The target is the alpha subunit of integration host factor from Acidithiobacillus: MGLHPAKGSAFVSLEDPATPRTVTKQELTDHLVDTMELTGKESKRLVESFFNTIRATLAAGEEVKLHGFGNFTLHDKRARPGRNPQTGEVVPIAARRVVTFRASPLLKEACLAGGNRAAVDEQG

The starting design is a 67-residue minibinder: QEEEDEEEIKEIIKAIKQHKKYAKKYAKKLKKMKKGSKEWFLTKFFLMMSKFKIEKLYERLEEILSQ

Predicted starting complex, target first:
């Protein structure tokens, strides 16, 4: 299992904290169009470039540190026993690299100020 | 070769300038946004990603120039 930021960013919830949502690449693209007055094409290219940079950095074994926002960190998980939920039978779980996002104190403060605690993909 | 490196250097410098321009605009807009709003979080993300991208571009540039 490799790194997979599937269908945009699932690590940020930007709405009512009682109603979790996933922010998509399209929503990020639309935001850039609205705020930066860029074309849809330019905005899509920027969003894809940012996620490619994140993916490439993590794939190289480096952390992604977004000062004042949060950090993506890597953990290497070794192979261990798993369980088949259908049978209860133990089946091996392969060694893998797991990505964890941890919000900065500044981001956490913003979530409390806005009443949007679900805006980060981190549990306290 | 050397020709490919010169072309890459030009593209890196162009990208750095562009992301610096975007970062200044993001920072300006953040001052007008309600902290914790959807637009604030998205704009903050893009600001920090632009800064991170600039950092990686400088690292790549330094790598090429040190060959």
């Amino acid at each position: 299992m490799g790194l997979h930021p599937a269908k945009g960013s699932a690590f940020v919830s930007l709405e009512d904290p009682a109603t979790p949502r996933t922010v998509t690449k399209q929503e990020l693209t639309d935001h850039l169009v609205d705020t930066m007055e860029l074309t849809g094409k330019e905005s899509k290219r920027l969003v894809e470039s940012f996620f490619n940079t994140i993916r490439a950095t993590l794939a190289a074994g480096e952390e992604v540190k977004l000062h004042g926002f949060g950090n993506f960190t890597l953990h290497d998980k070794r192979a261990r026993p798993g369980r088949n939920p259908q049978t209860g039978e133990v089946v091996p779980i392969a060694a893998r690299r797991v990505v964890t996002f941890r919000a900065s104190p500044l981001l956490k403060e913003a979530c409390l100020a806005g009443g949007n605690r679900a805006a980060v993909d981190e549990q306290g | 070769q050397e020709e490919e490196d010169e072309e890459e250097i030009k593209e890196i410098i162009k990208a750095i300038k562009q992301h610096k321009k975007y970062a200044k605009k993001y920072a300006k807009k953040l001052k007008k946004m309600k902290k914790g709003s959807k637009e604030w979080f998205l704009t903050k993300f893009f600001l920090m990603m632009s800064k991170f991208k600039i950092e990686k571009l400088y690292e790549r540039l330094e790598e090429i120039l040190s060959q």

The site is largely a hydrophobic surface formed by the target's helical Leu28, Leu32, Met36, Leu46, Phe50, Phe51 and Ile54 and its strand residues Val64, Leu66 and Phe69, with polar side chains around the rim. The binder lays its second helix across this surface, with its first helix alongside. Every structure and outcome here is computed, and nothing has been measured.

What happens when the binder takes Phe46Leu? The modelled interface holds level, and the starting sequence remains the working design. Leucine loses the ring's contacts with target His31 and Val47 but keeps Leu28, Leu32 and Phe50. Binder Leu42 and Phe45 also reach target Leu28, which may compensate.

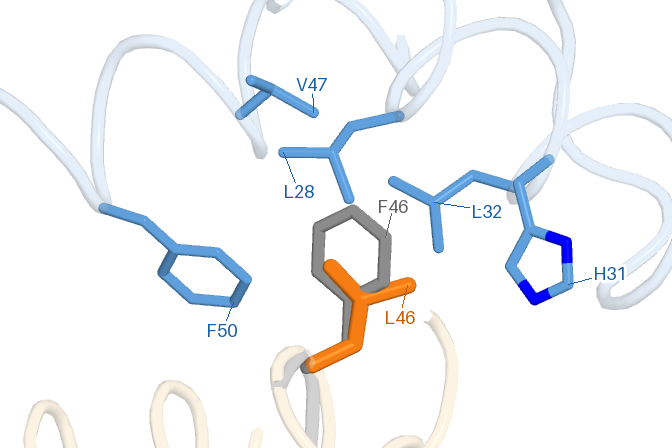
Phe46Leu is shown with the old side chain in gray, the new in orange, and target Leu28, His31, Leu32, Val47 and Phe50 in blue. In every panel, a dashed line is a polar contact in that particular model; only those that persist from model to model count as bonds in the text.

How does the binder respond to Phe45Asp with Phe52His? The modelled interface deteriorates sharply, leaving no reliable placement of the binder. Phe45 had rested on target Phe51 and Phe69, and Phe52 on Thr53, Thr57, Val64 and Leu66. Polar groups probably suit these greasy patches badly, though this step cannot apportion the blame.

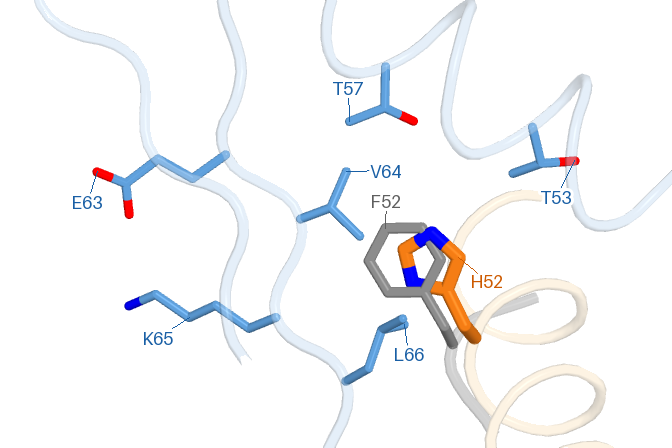
Phe52His is shown beside target Thr53, Thr57, Val64 and Leu66.

What about Lys35Arg together with Met48Ser? The modelled interface improves, and this becomes the working design. Arginine lies against target Ala110, as lysine did. Serine gives up methionine's packing on target His67 and Phe69, keeps Leu66, and hydrogen-bonds to the His67 backbone. Binder Lys38 also escapes a like-charge encounter with target Arg21. The new bond is a plausible benefit, but neither mutation is tested alone.

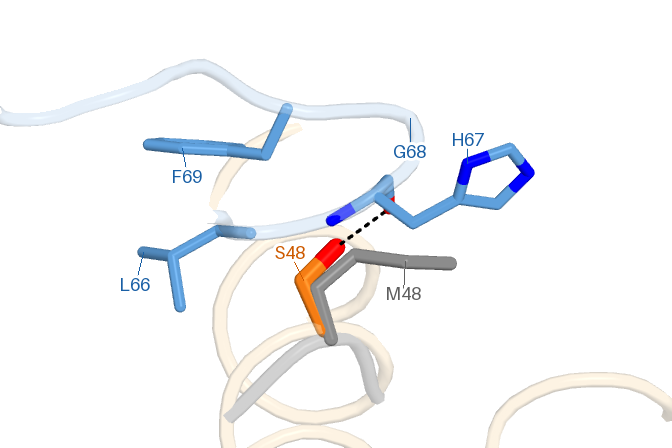
Met48Ser is shown with target Leu66, His67, Gly68 and Phe69.

Where does Ser50His take the working design? The modelled interface deteriorates, so serine stays. Binder Ser50 only grazes target Phe50, whereas histidine presses on both Leu46 and Phe50, and binder Leu42 loses target Val23. Perhaps a bulky, polar ring fits poorly against these hydrophobic residues.

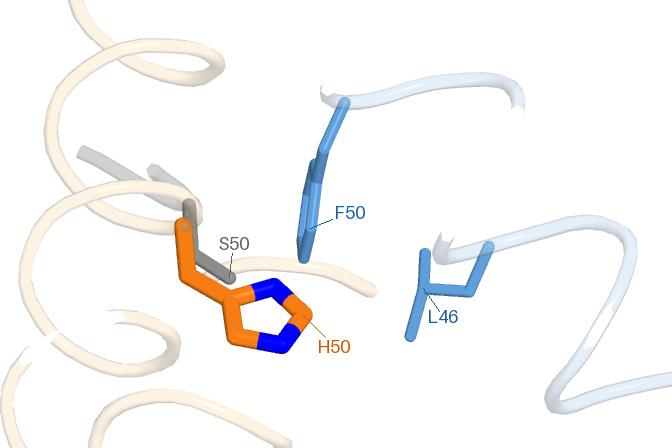
Ser50His is shown next to target Leu46 and Phe50.

Does Lys24Arg, on the binder's first helix, make a difference? The modelled interface is essentially unchanged, and the mutation is dropped. Neither side chain touches the target consistently, and the positive charge is conserved.

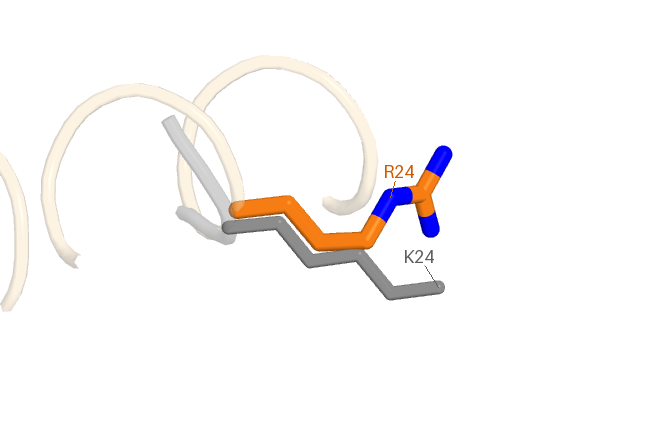
Lys24Arg is shown with no target residue near enough to draw.

What does Phe45Tyr do? The modelled interface deteriorates, and phenylalanine is retained. Tyrosine still meets target Leu28 and Phe69 but loses Phe51. Its hydroxyl is probably unwelcome in such a nonpolar pocket.

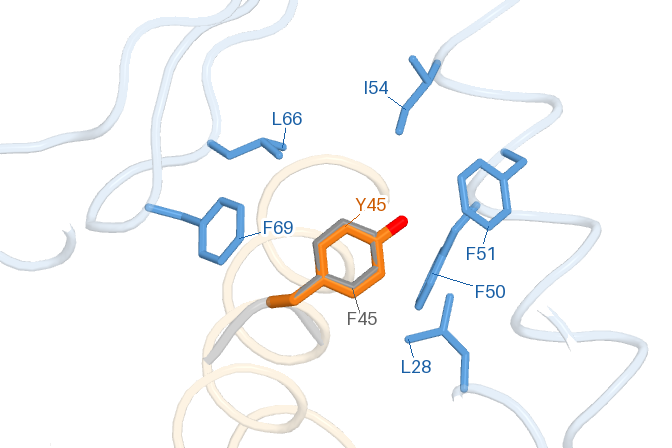
Phe45Tyr is shown among target Leu28, Phe50, Phe51, Ile54, Leu66 and Phe69.

And if Lys29Met accompanies Phe46Leu? The modelled interface stays about the same, so neither is kept. Methionine still touches target Thr35 but cannot make lysine's hydrogen bond to its backbone, a role that binder Lys25 picks up. The new leucine again sheds target His31 and Val47.

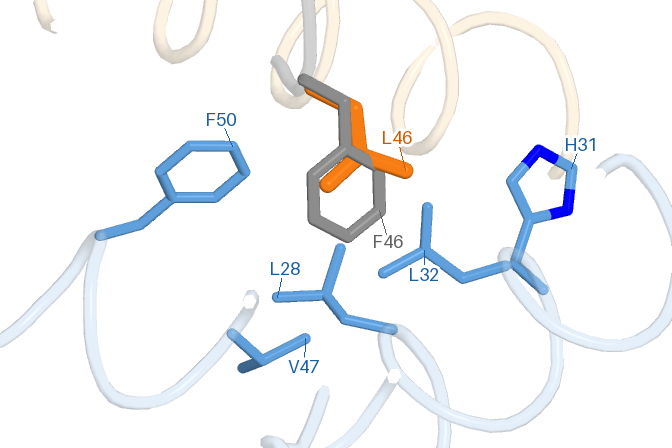
Phe46Leu is shown with target Leu28, His31, Leu32, Val47 and Phe50.

What follows from Tyr26Ala? The modelled interface improves, giving a new working design. Tyrosine lay on target Leu32 and Met36, while alanine touches only Met36. Binder Phe46 shifts toward Met36 and away from target Leu28, His31 and Val47, binder Leu42 reaches Leu28, and binder Lys25 gains a salt bridge to target Glu37. Removing the ring seems to let its neighbours settle more comfortably.

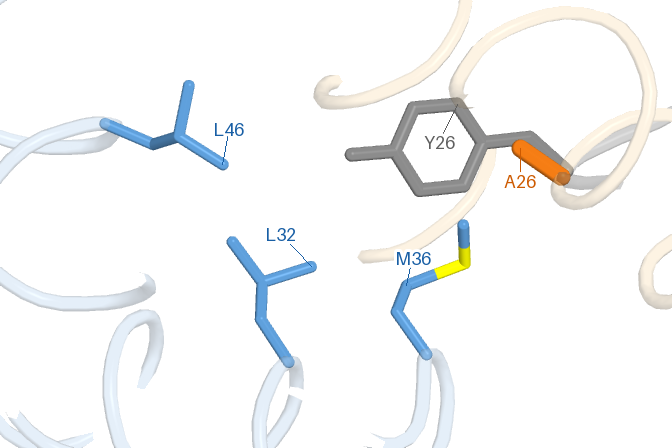
Tyr26Ala is shown beside target Leu32, Met36 and Leu46.

How do Phe45Glu and Phe46Leu fare together? The modelled interface deteriorates severely, and no dependable binding arrangement emerges. Binder Phe45 had been nestled among target Leu28, Phe51, Leu66 and Phe69, and Phe46 against Leu32, Met36, Leu46 and Phe50. Leucine was tolerated before Tyr26Ala, so suspicion falls on burying the glutamate's charge, although this step does not isolate it.

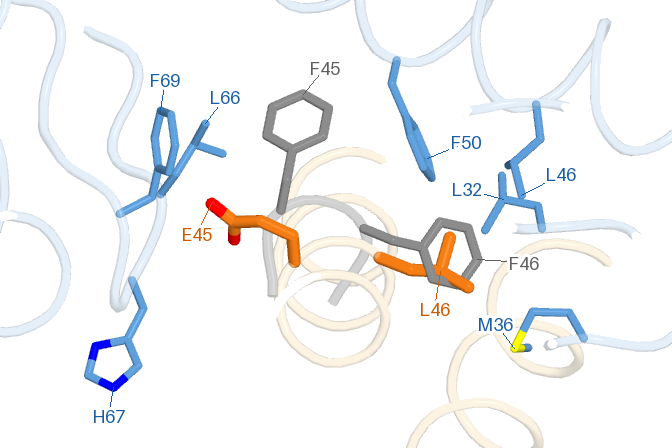
Phe45Glu and Phe46Leu are shown with target Leu32, Met36, Leu46, Phe50, Leu66 and Phe69.

What comes of Arg35Pro with Phe41Ile? There is little change in the modelled interface, and the working design stands. Binder Arg35 by now lies on target Leu106 and forms a salt bridge with Glu109, whereas proline merely brushes Ala110. Isoleucine trades target Leu107 for Phe69. This edge of the site appears forgiving.

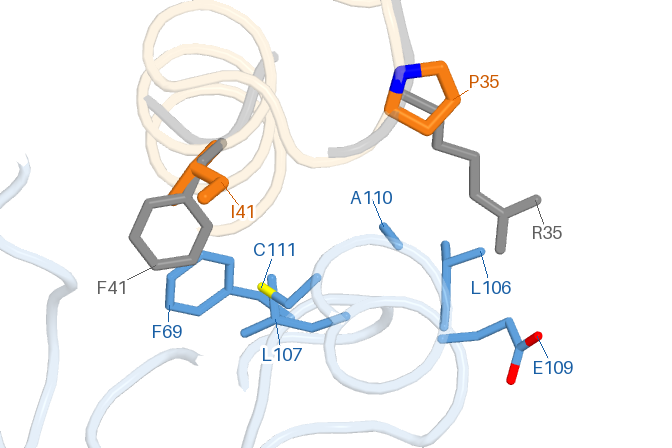
Arg35Pro and Phe41Ile are shown near target Phe69, Leu106, Leu107, Glu109 and Ala110.

Do Leu42Lys and Lys44Gln shift the balance? The modelled interface comes out much the same, and both are set aside. The new lysine loses target Val23, keeps Leu28 and His31, and pairs with Glu27. Its long chain can presumably stand in for leucine while its charge reaches the rim. Glutamine preserves the contact with target Gly68.

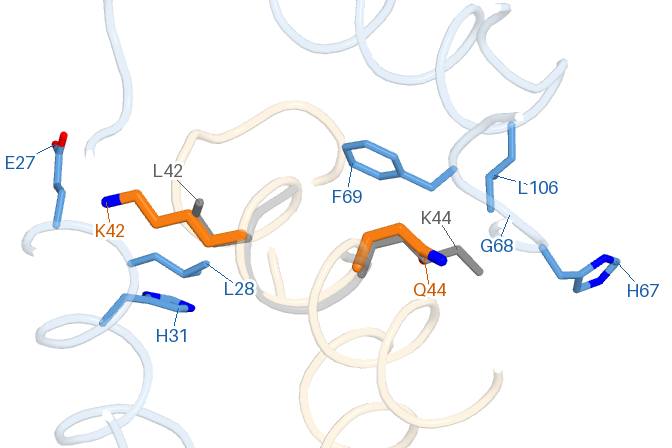
Leu42Lys and Lys44Gln are shown with target Glu27, Leu28, His31 and Gly68.

What is the effect of Ser37Asn with Ser50Ala? The modelled interface neither improves nor deteriorates appreciably, so both serines remain. Binder position 37 sits in a loop without lasting target contact, and alanine skims target Phe50 just as serine does.

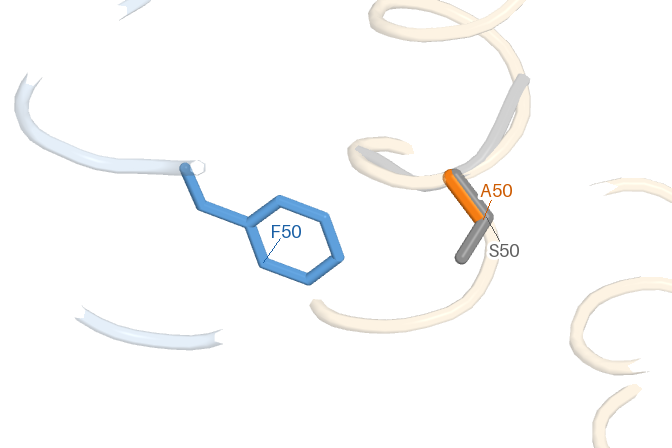
Ser50Ala is shown next to target Phe50.

How does Ser50His behave now that the binder carries Ala26? Again the modelled interface deteriorates, and the mutation is discarded. Histidine meets target Leu46 and Phe50 as before, and this time binder His19 loses Phe50. Since serine and alanine both fit, crowding is a reasonable explanation.

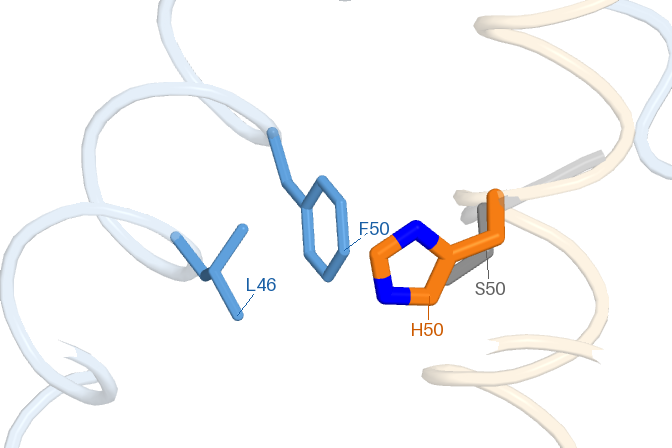
Ser50His is shown against target Leu46 and Phe50.

What if the binder takes Met49Glu? The modelled interface deteriorates, and methionine keeps its place. It spans target Phe50, Ile54 and Leu66, whereas glutamate reaches only Phe50 and Ile54. A carboxylate here probably pays for shedding water without finding a partner.

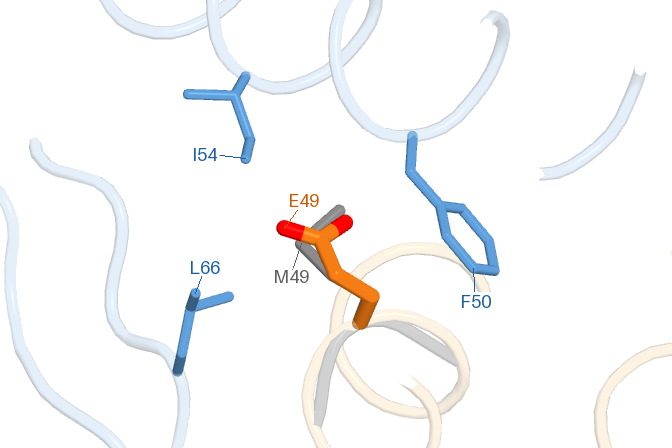
Met49Glu is shown among target Phe50, Ile54 and Leu66.

Where does Lys53Met leave things? The modelled interface holds steady, and lysine is retained. Methionine forfeits the hydrogen bonds to target Ser49 and Thr53 but still lies along Phe50 and Thr53, suggesting that those bonds are dispensable when the packing survives.

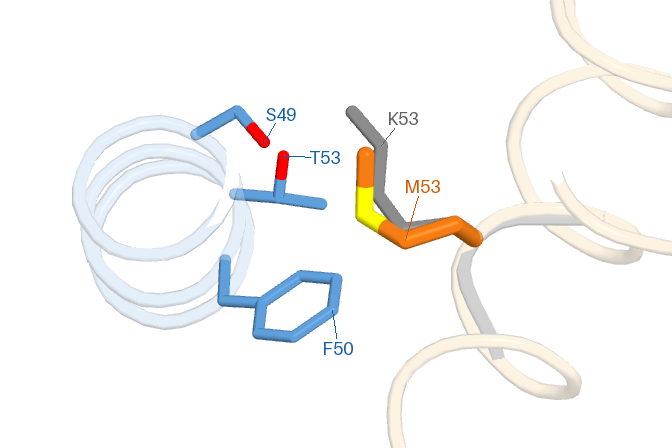
Lys53Met is shown with target Ser49, Phe50 and Thr53.

What does Phe41Ile do by itself? It leaves the modelled interface about where it was and is not adopted. The contact moves from target Leu107 to Cys111, so either hydrophobic shape seems to find something to lean on.

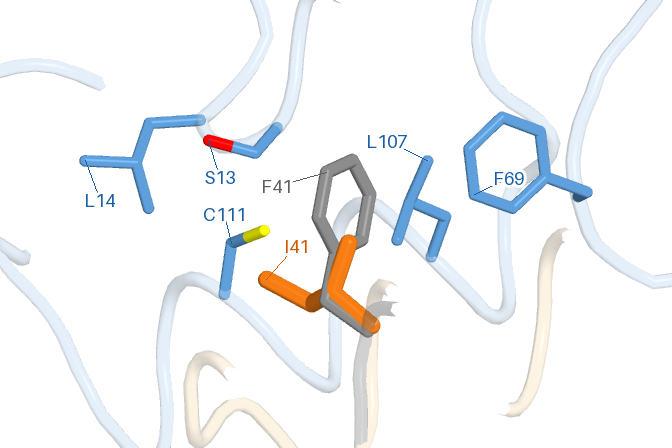
Phe41Ile is shown near target Phe69, Leu107 and Cys111.

How about His19Met? The modelled interface shows no real change, so histidine stays. Both side chains rest on target Phe50, a contact that apparently needs no ring.

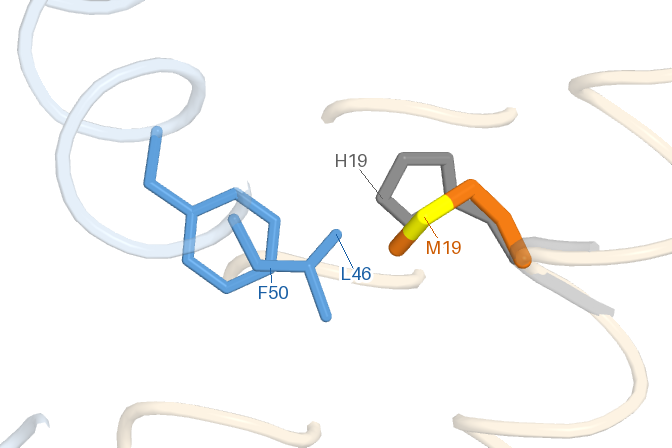
His19Met is shown beside target Leu46 and Phe50.

What results from His19Tyr with Leu42Lys? The modelled interface is roughly as before, and neither mutation is carried forward. Tyrosine reaches target Leu46 as well as Phe50, and lysine keeps leucine's contacts with target Val23, Leu28 and His31. Binder Lys38 loses its salt bridge to target Glu27, which may offset any gain.

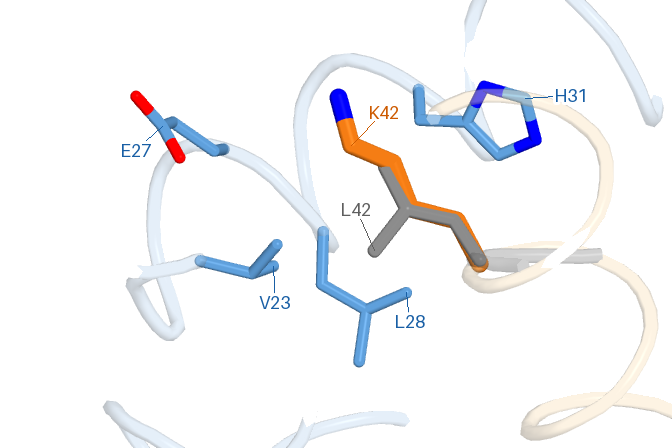
Leu42Lys is shown with target Val23, Glu27, Leu28 and His31.

The best design overall carries Tyr26Ala, Lys35Arg and Met48Ser, and its modelled interface is confidently predicted and greatly improved over the start: QEEEDEEEIKEIIKAIKQHKKYAKKAAKKLKKMKRGSKEWFLTKFFLSMSKFKIEKLYERLEEILSQ

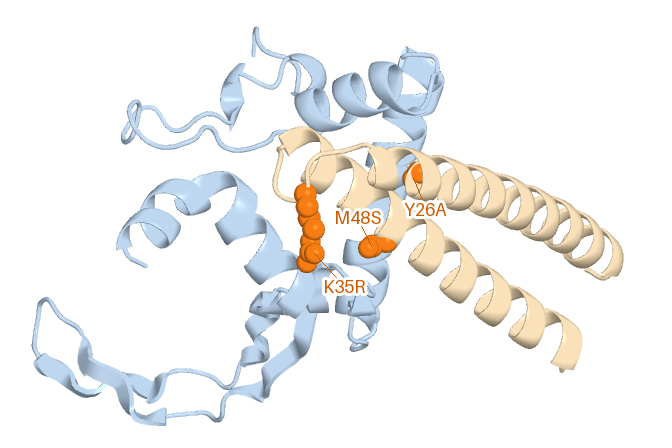
The whole final complex is shown with the target in pale blue, the binder in pale orange, and side chains that differ from the start as orange spheres.

For this target, the predictions favor a hydrophobic face on the binder's second helix. That means phenylalanine at 45 against target Leu28, Phe51, Leu66 and Phe69, and methionine at 49 against Phe50, Ile54 and Leu66. Binder Phe46 and Phe52 complete the face, although leucine served at 46 alongside Tyr26, and 52 was changed only in a pair.

Around this core, the predictions favor small side chains: alanine at binder position 26, serine or alanine at 50, and, judging from a paired step with Arg35, serine at 48 by the backbone of target His67. Binder positions 19, 41, 42 and 53 accept the alternatives tried, and salt bridges at the rim appear negotiable. The things to avoid are acidic residues at 45 or 49, tyrosine at 45 and histidine at 50.